# Mutations at a nanobody interface with RsfS

The target was ribosomal silencing factor RsfS: MAADAATSSAKQAPEKDPGTSEELLARIVGFLEEEKAEELVQIDLRGRSQIADYMVVCSGRSTRQVTALAEKLSDTIKQDFGRFSKMEGKAQGDWVLLDTGDVVVHIFRPEVREFYQLEKMWLPGGTAELD

The starting nanobody, numbered sequentially along its chain, was: EVQLVESGGGVVQPGGSLRLSCAASGFTLRNYYMAWYRQAAGIERELIASINNKGRTSYVDSVKGRFTISRDNSENTMYLQMNSLRAEDTGLYYCARINAVTLLPEYWGQGTLVTVSS

Predicted complex (target, then binder):
């Protein structure tokens, strides 16, 4: 078992680059597409809300998929950006909120998504697409 | 300033009814998702009913068929009609405004006490 004190002085690594909101958004969207999340919508909140810069809304086919998408995404964002995400709703799996700070992600079962119609609230007359 | 004021709580026998009101000021209630939560002693607040900005409602199973959430936009007031009350419905009832980005409560009233005693 290697020495303890000398190794500890070499452990001061800088924190990971948290990235821009746009870099974070691109990674989130790419991940969700790779993992076959359905009906993905991106909404630009800049100038419209102080909560986040972007909101992403998508659907999972089952409660298991909804929960798995949220957990894997949270891990991916921590690994790539050093960001810790706040997660709500995981235990039930009908809807999961993942708050990464600059981007808020909602993963819904379709029937819950239809109830909230969250993305339609933010769109001026239909589905918004981000740049 | 956003304010929510609950009223209508009281003491009622099992099987009885109460109607709670949530008067909103500082914002237009119809533009927001709104909800009722309740808190029994020693337990965290739990969502029991919600109404979205289009007037659609949702309920947890334990109150479905007994409670009805509604609103009167001209009075800027939300209501909870509670029928067939049970002892386990005893608690503080809070109305909340739901954040439109996170779908989590962002403003709360002070609560109104409902006691269902046998």
């Amino acid at each position: 078992m290697a020495a303890d004190a000398a190794t500890s002085s070499a452990k001061q690594a800088p924190e990971k680059d948290p990235g821009t909101s746009e870099e974070l958004l691109a990674r989130i969207v790419g991940f969700l597409e790779e993992e076959k999340a359905e009906e993905l919508v991106q909404i630009d909140l800049r100038g419209r809300s102080q909560i986040a810069d972007y909101m992403v809304v998508c659907s999972g086919r089952s409660t298991r998929q909804v929960t798995a998408l949220a957990e894997k995404l949270s891990d991916t964002i921590k690994q790539d950006f050093g960001r810790f995400s706040k997660m709500e709703g995981k235990a039930q799996g009908d809807w999961v909120l993942l708050d990464t700070g600059d981007v808020v992600v909602h993963i819904f079962r379709p029937e819950v998504r239809e109830f909230y119609q969250l993305e339609k609230m933010w769109l001026p007359g239909g589905t918004a697409e981000l740049d | 300033e956003v304010q929510l004021v609950e009223s209508g709580g009281g003491v009622v026998q099992p099987g009885g009814s109460l109607r709670l009101s949530c008067a909103a000021s500082g914002f237009t209630l119809r533009n927001y998702y709104m909800a009722w939560y309740r808190q029994a002693a020693g337990i965290e607040r739990e969502l029991i009913a919600s109404i979205n900005n289009k007037g659609r409602t949702s309920y947890v199973d334990s109150v479905k068929g007994r409670f009805t959430i509604s609103r009167d936009n001209s009075e800027n007031t939300m209501y909870l009609q509670m029928n067939s009350l049970r002892a386990e419905d005893t608690g503080l009832y809070y109305c909340a405004r739901i954040n439109a980005v996170t779908l989590l409560p962002e403003y709360w009233g002070q609560g109104t006490l409902v006691t269902v005693s046998s």

All structures and outcomes reported here were computed with a structural model and have not been verified by measurement.

## CDR3 and the CDR2 edge

V101L likely made the nanobody a looser binder than the starting design, which remained the running best. In CDR3, V101 had nestled among target L45, I51, V104 and W122, with a backbone hydrogen bond to target H106. The longer leucine may have crowded this hydrophobic pocket in the starting orientation, but the candidate could not be placed reliably.

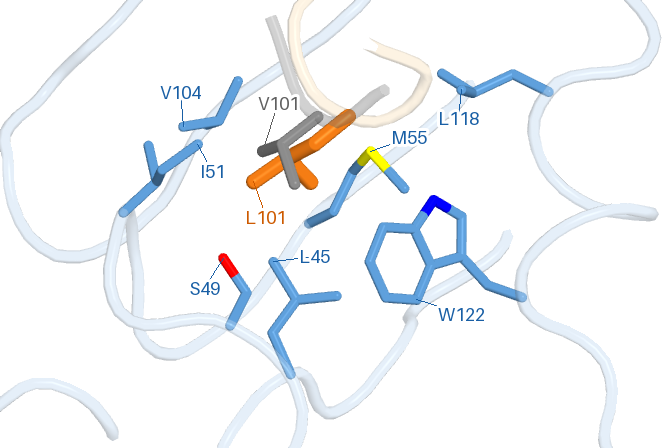
V101L near target L45, I51, V104 and W122, with the old side chain gray, the new one orange and target residues blue. Here and below, any dashes link polar atoms that lie close in one sampled model; the discussion ignores those that don't recur across predictions.

With R56N+T57I+S58R in CDR2, predicted binding persisted about unchanged. R58 formed a salt bridge with target D94 and lay against target V112 and F115. Position 56 traded target Q117 for F115, which I57 also grazed, and binder L104 gained contact with target W95. These contacts brought no clear net advantage, and the mutations were not kept.

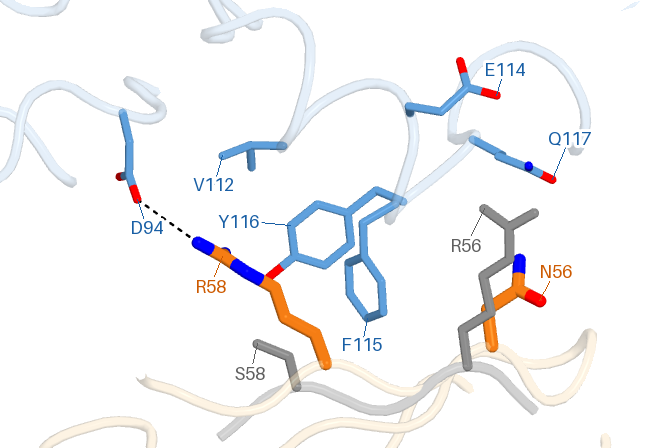
S58R and R56N beside target D94, V112, F115 and Q117.

Following S50Y+K54F+S58D+L103F, the nanobody was predicted to bind more weakly. Binder L103 had occupied a largely aromatic pocket formed by target W95, H106, F108, Y116 and L118. Binder S58 had rested on target F115, S50 had only brushed it, and K54 had made no lasting contact. Without a dependable structure, the loss could not be assigned to one mutation.

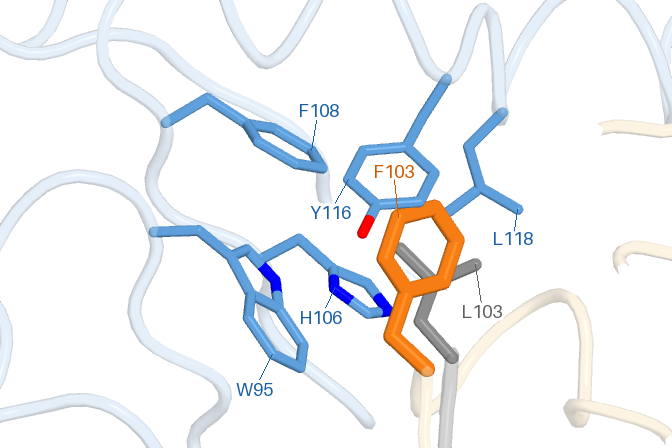
L103F, overlaid on the earlier pose, among target W95, H106, F108, Y116 and L118.

The modelled interaction between the target and the V101W candidate suffered. No convincing binding mode emerged, but tryptophan was plausibly too bulky for the space that valine filled between target L45, I51, V104 and W122.

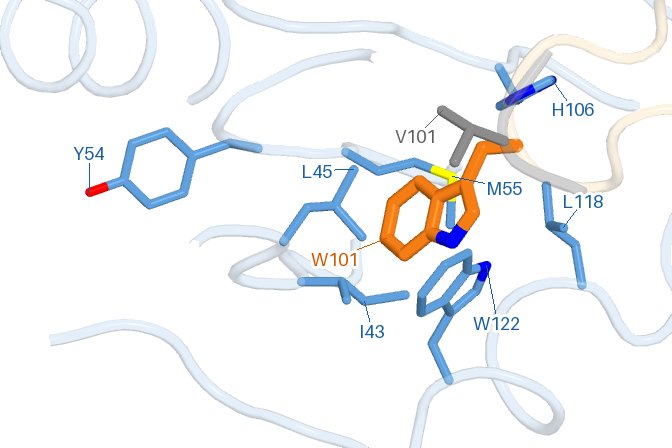
V101W, overlaid on the earlier pose, near target L45, M55, H106 and W122.

For T57A, the model indicated essentially unaltered binding. Neither threonine nor alanine at this CDR2 position touched the target consistently, which suggested that the side chain contributed little. The running best kept T57.

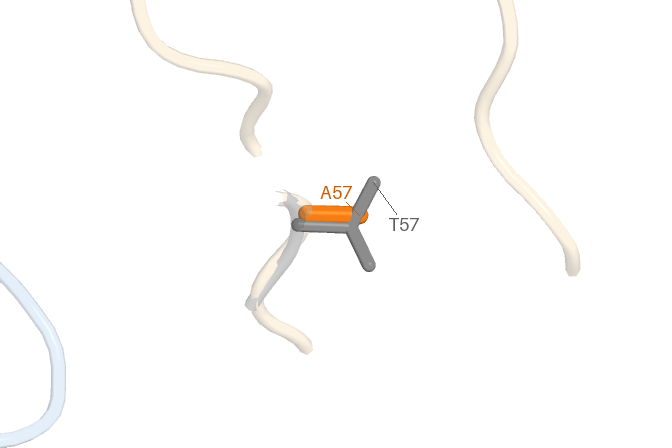
T57A, with the old binder overlaid on the new pose and no target residue close enough to draw.

R56N+S58G+V101L was expected to weaken the complex. It replaced the CDR2 side chains lying against target Q117 and F115 and again enlarged the CDR3 valine. The resulting geometry was uncertain. V101L had been unfavorable alone and may have accounted for the loss, although the CDR2 mutations could also have contributed.

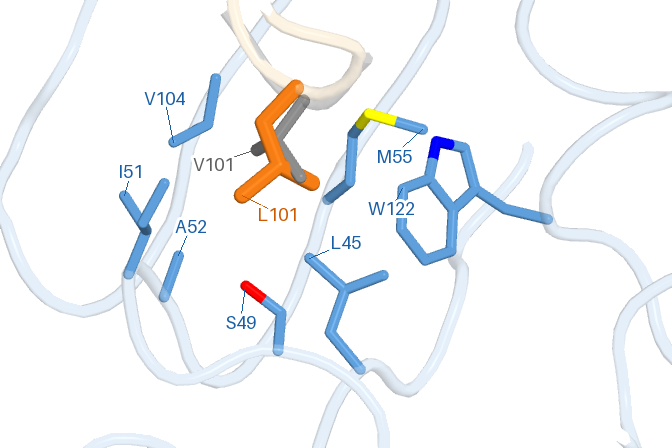
V101L near target L45, I51, M55, V104 and W122.

L103F alone likely made the binder looser than the running best. Phenylalanine might seem a natural partner for target W95, F108 and Y116, but a rigid ring needs both room and a suitable angle. The model found no trustworthy placement, so a poor steric fit remained an inference.

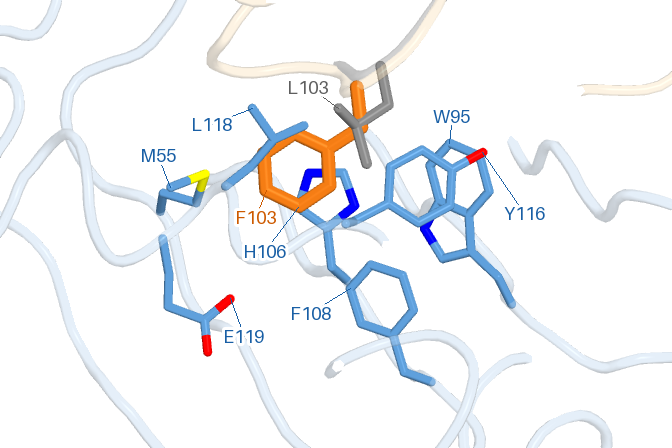
L103F among target W95, H106, F108, Y116 and L118.

When Y33R+V101P+L103A was applied, predicted binding weakened sharply, and no clear arrangement was obtained. In CDR1, arginine introduced a charge where Y33 had leaned on target Y116 and M121. In CDR3, proline constrained the backbone and removed its amide hydrogen at the residue that had bonded to target H106, while alanine offered little to fill the aromatic pocket. Any of these could have been costly.

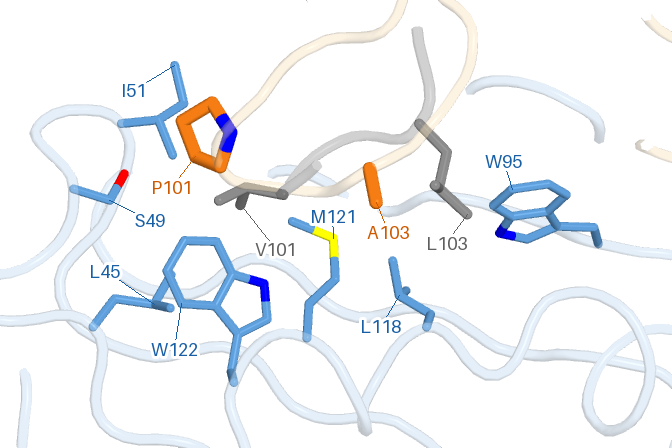
V101P and L103A near target L45, I51, W95, L118 and W122.

Following L103M, the nanobody was computed to bind more weakly, with its position on the target unresolved. Methionine is hydrophobic but unbranched and flexible. Together with L103F, this suggested that the pocket around target W95 and F108 favored the shape of leucine as well as its hydrophobicity.

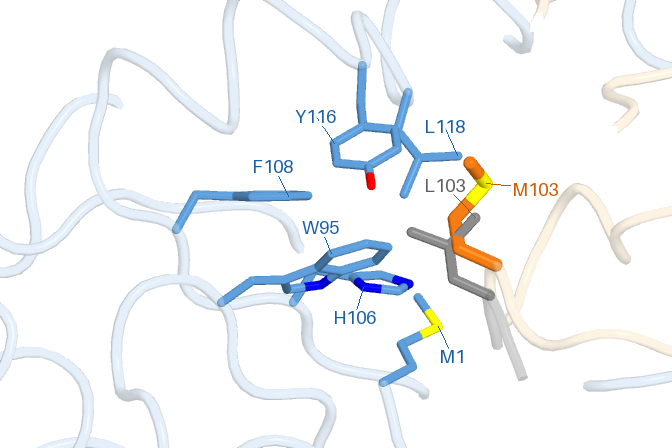
L103M among target W95, H106, F108, Y116 and L118.

## The loops around target M121

The predicted interaction with the N52D candidate benefited, and it became the running best. In CDR2, N52 had made no stable contact, whereas D52 settled against target M121 and binder S58 gained a hydrogen bond to target Q117. Aspartate is about the size of asparagine and formed no salt bridge here, so the gain may have come from a small adjustment of the loop.

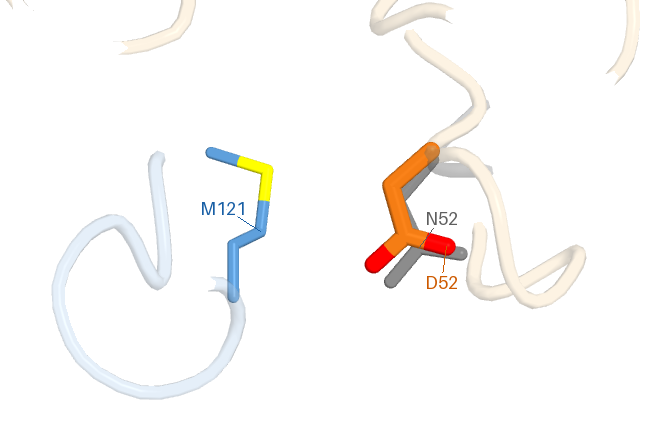
N52D beside target M121, with the old binder overlaid on the new pose.

For Y32N+Y33I+A100V, the model indicated severely impaired binding and gave no reliable structure. In the running best, Y32 had hydrogen-bonded to the backbone of target D131, and Y33 to that of target Y116. Binder A100 had fitted against target M121 and W122, with a backbone hydrogen bond to the latter. Loss of the tyrosine contacts and crowding by valine were both plausible causes.

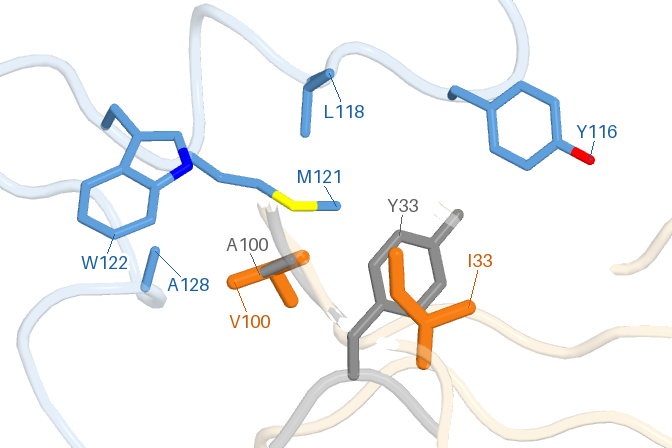
A100V and Y33I near target Y116, M121 and W122.

Y33L+S50Q+R56I was expected to strengthen the complex greatly, and all three mutations were carried forward. L33 retained contact with target M121 but lost the hydrogen bond to the target Y116 backbone. Q50, longer than serine, now bonded to that backbone and lay against target F115, apparently taking over the polar role of the tyrosine. I56 only skimmed target Q117, whereas R56 had rested on target K120, whose backbone now bonded to binder K54. No mutation could be credited separately.

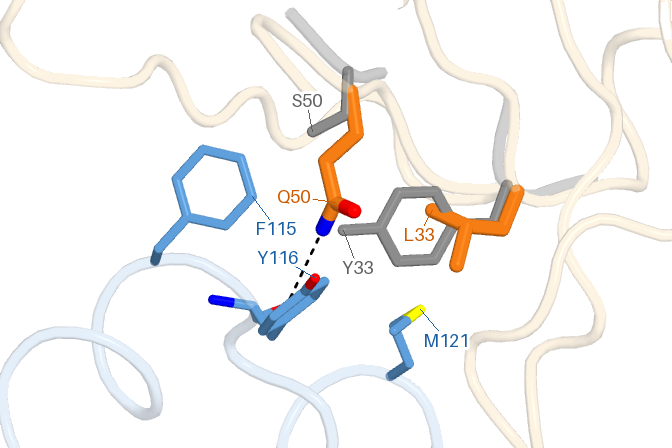
Y33L and S50Q beside target F115, Y116 and M121.

## The CDR3 pockets and the CDR2 face

V101L, applied to this new running best, likely made the binder much looser and was not retained. L101 kept the contacts with target L45, I51 and W122 and the backbone bond to H106, but no longer met target V104. Binder K54 also lost its bond to target K120, suggesting that accommodating leucine disturbed the interface as far away as CDR2.

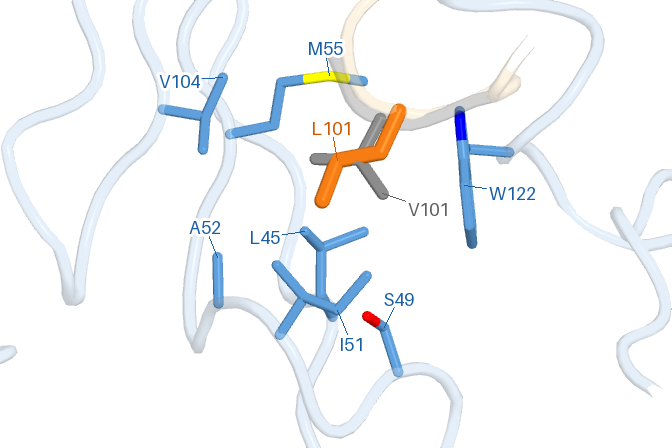
V101L among target L45, I51, V104 and W122.

With K54N+S58K+L103V, predicted binding fell steeply, leaving no well-defined complex. Binder K54 had bonded to the target K120 backbone, and S58 to target Q117 and the F115 backbone. Shortening one side chain and lengthening the other may have broken these bonds, while valine may have been too short for the aromatic pocket.

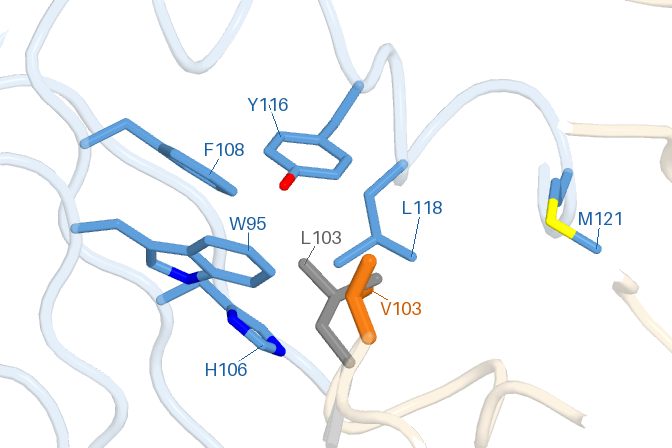
L103V among target W95, H106, F108, Y116 and L118.

Following D52F+G55D+T57Q+V101L, the nanobody was predicted to bind more strongly, and this candidate became the running best. The binder shifted on the target. F52 extended across target M121, T127 and A128, Q57 made a backbone hydrogen bond to target Q117, and D55, like the glycine before it, had no regular partner. L101 exchanged target L45 and W122 for M55 and L130 while keeping I51, V104 and the H106 bond.

Elsewhere, binder Y32 gained a hydrogen bond to target D131 and I56 settled on target Q117 and K120, while Q50 drew away from target F115 and K54 lost its bond to target K120. The shift may have made room for the previously unfavorable leucine, although the contribution of each mutation was not isolated.

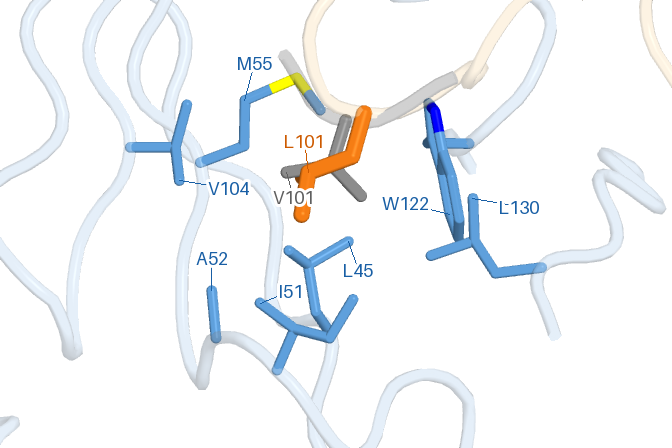
V101L near target I51, M55, V104 and L130.

The modelled interaction with the Q50S+S58A+A100P candidate suffered heavily. S50 lost the bond to the target Y116 backbone and merely grazed F115. A58 still touched target F115 but no longer bonded to its backbone, and binder Q57 lost its bond to target Q117. P100 kept the backbone bond to target W122 and also pressed against that residue, so the lost CDR2 hydrogen bonds seemed the likelier cause.

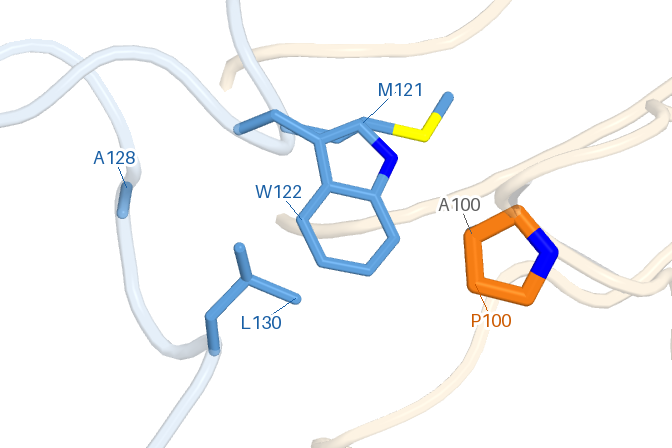
A100P near target M121, W122, A128 and L130.

For F52L+N99L+L101N+L103R, the model indicated greatly impaired binding and could not settle on an orientation. Position 52 lost the ring that had spanned target M121, T127 and A128, while binder N99 had scarcely reached target L130. Polar asparagine and charged arginine replaced the leucines in the two hydrophobic pockets, where the cost of burying them offered a plausible explanation.

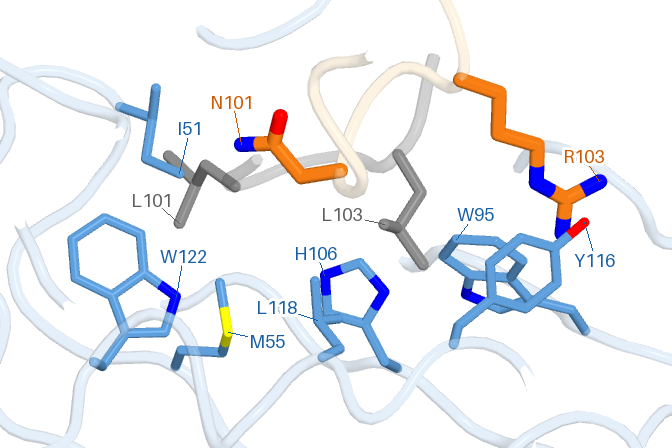
L101N and L103R near target I51, M55, W95, H106 and Y116.

## The whole interface

The best design carried Y33L+S50Q+N52F+G55D+R56I+T57Q+V101L. It was predicted to bind far better than the starting nanobody, and its interface was modelled with confidence.

Its sequence was: EVQLVESGGGVVQPGGSLRLSCAASGFTLRNYLMAWYRQAAGIERELIAQIFNKDIQSYVDSVKGRFTISRDNSENTMYLQMNSLRAEDTGLYYCARINALTLLPEYWGQGTLVTVSS

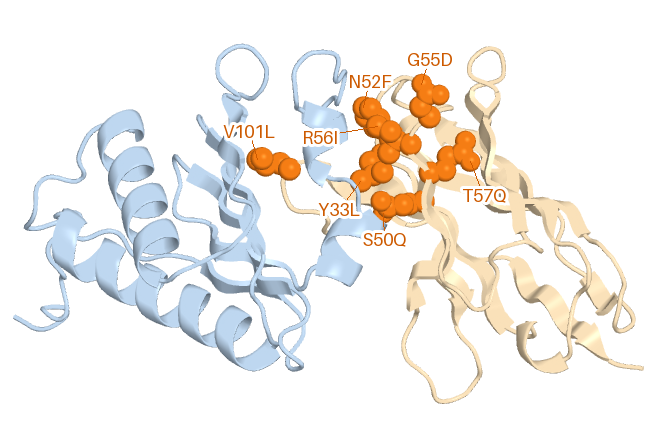
The final complex, with the target pale blue, the binder pale orange and side chains that differ from the start as orange spheres.

The predictions favored aliphatic CDR3 side chains in two target pockets. Binder position 103 did best as leucine against target W95, H106, F108, Y116 and L118. Position 101, beside target I51 and V104, suited valine, with leucine succeeding only alongside CDR2 mutations and a shifted orientation. Backbone hydrogen bonds from binder positions 100 and 101 tied this loop to target W122 and H106.

Around target M121, the favored combination placed hydrophobic side chains at binder positions 33, 52 and 56. Binder Q50 and S58 supplied hydrogen bonds to the target Y116 and F115 backbone, while binder Y32 and R97 met target D131 with a hydrogen bond and a salt bridge, respectively. The predictions argued against tryptophan at binder position 101 and phenylalanine or methionine at 103. Less directly, combined mutations argued against shrinking L103, putting polar or charged groups in either pocket, or removing the hydrogen bonds of Q50 and S58.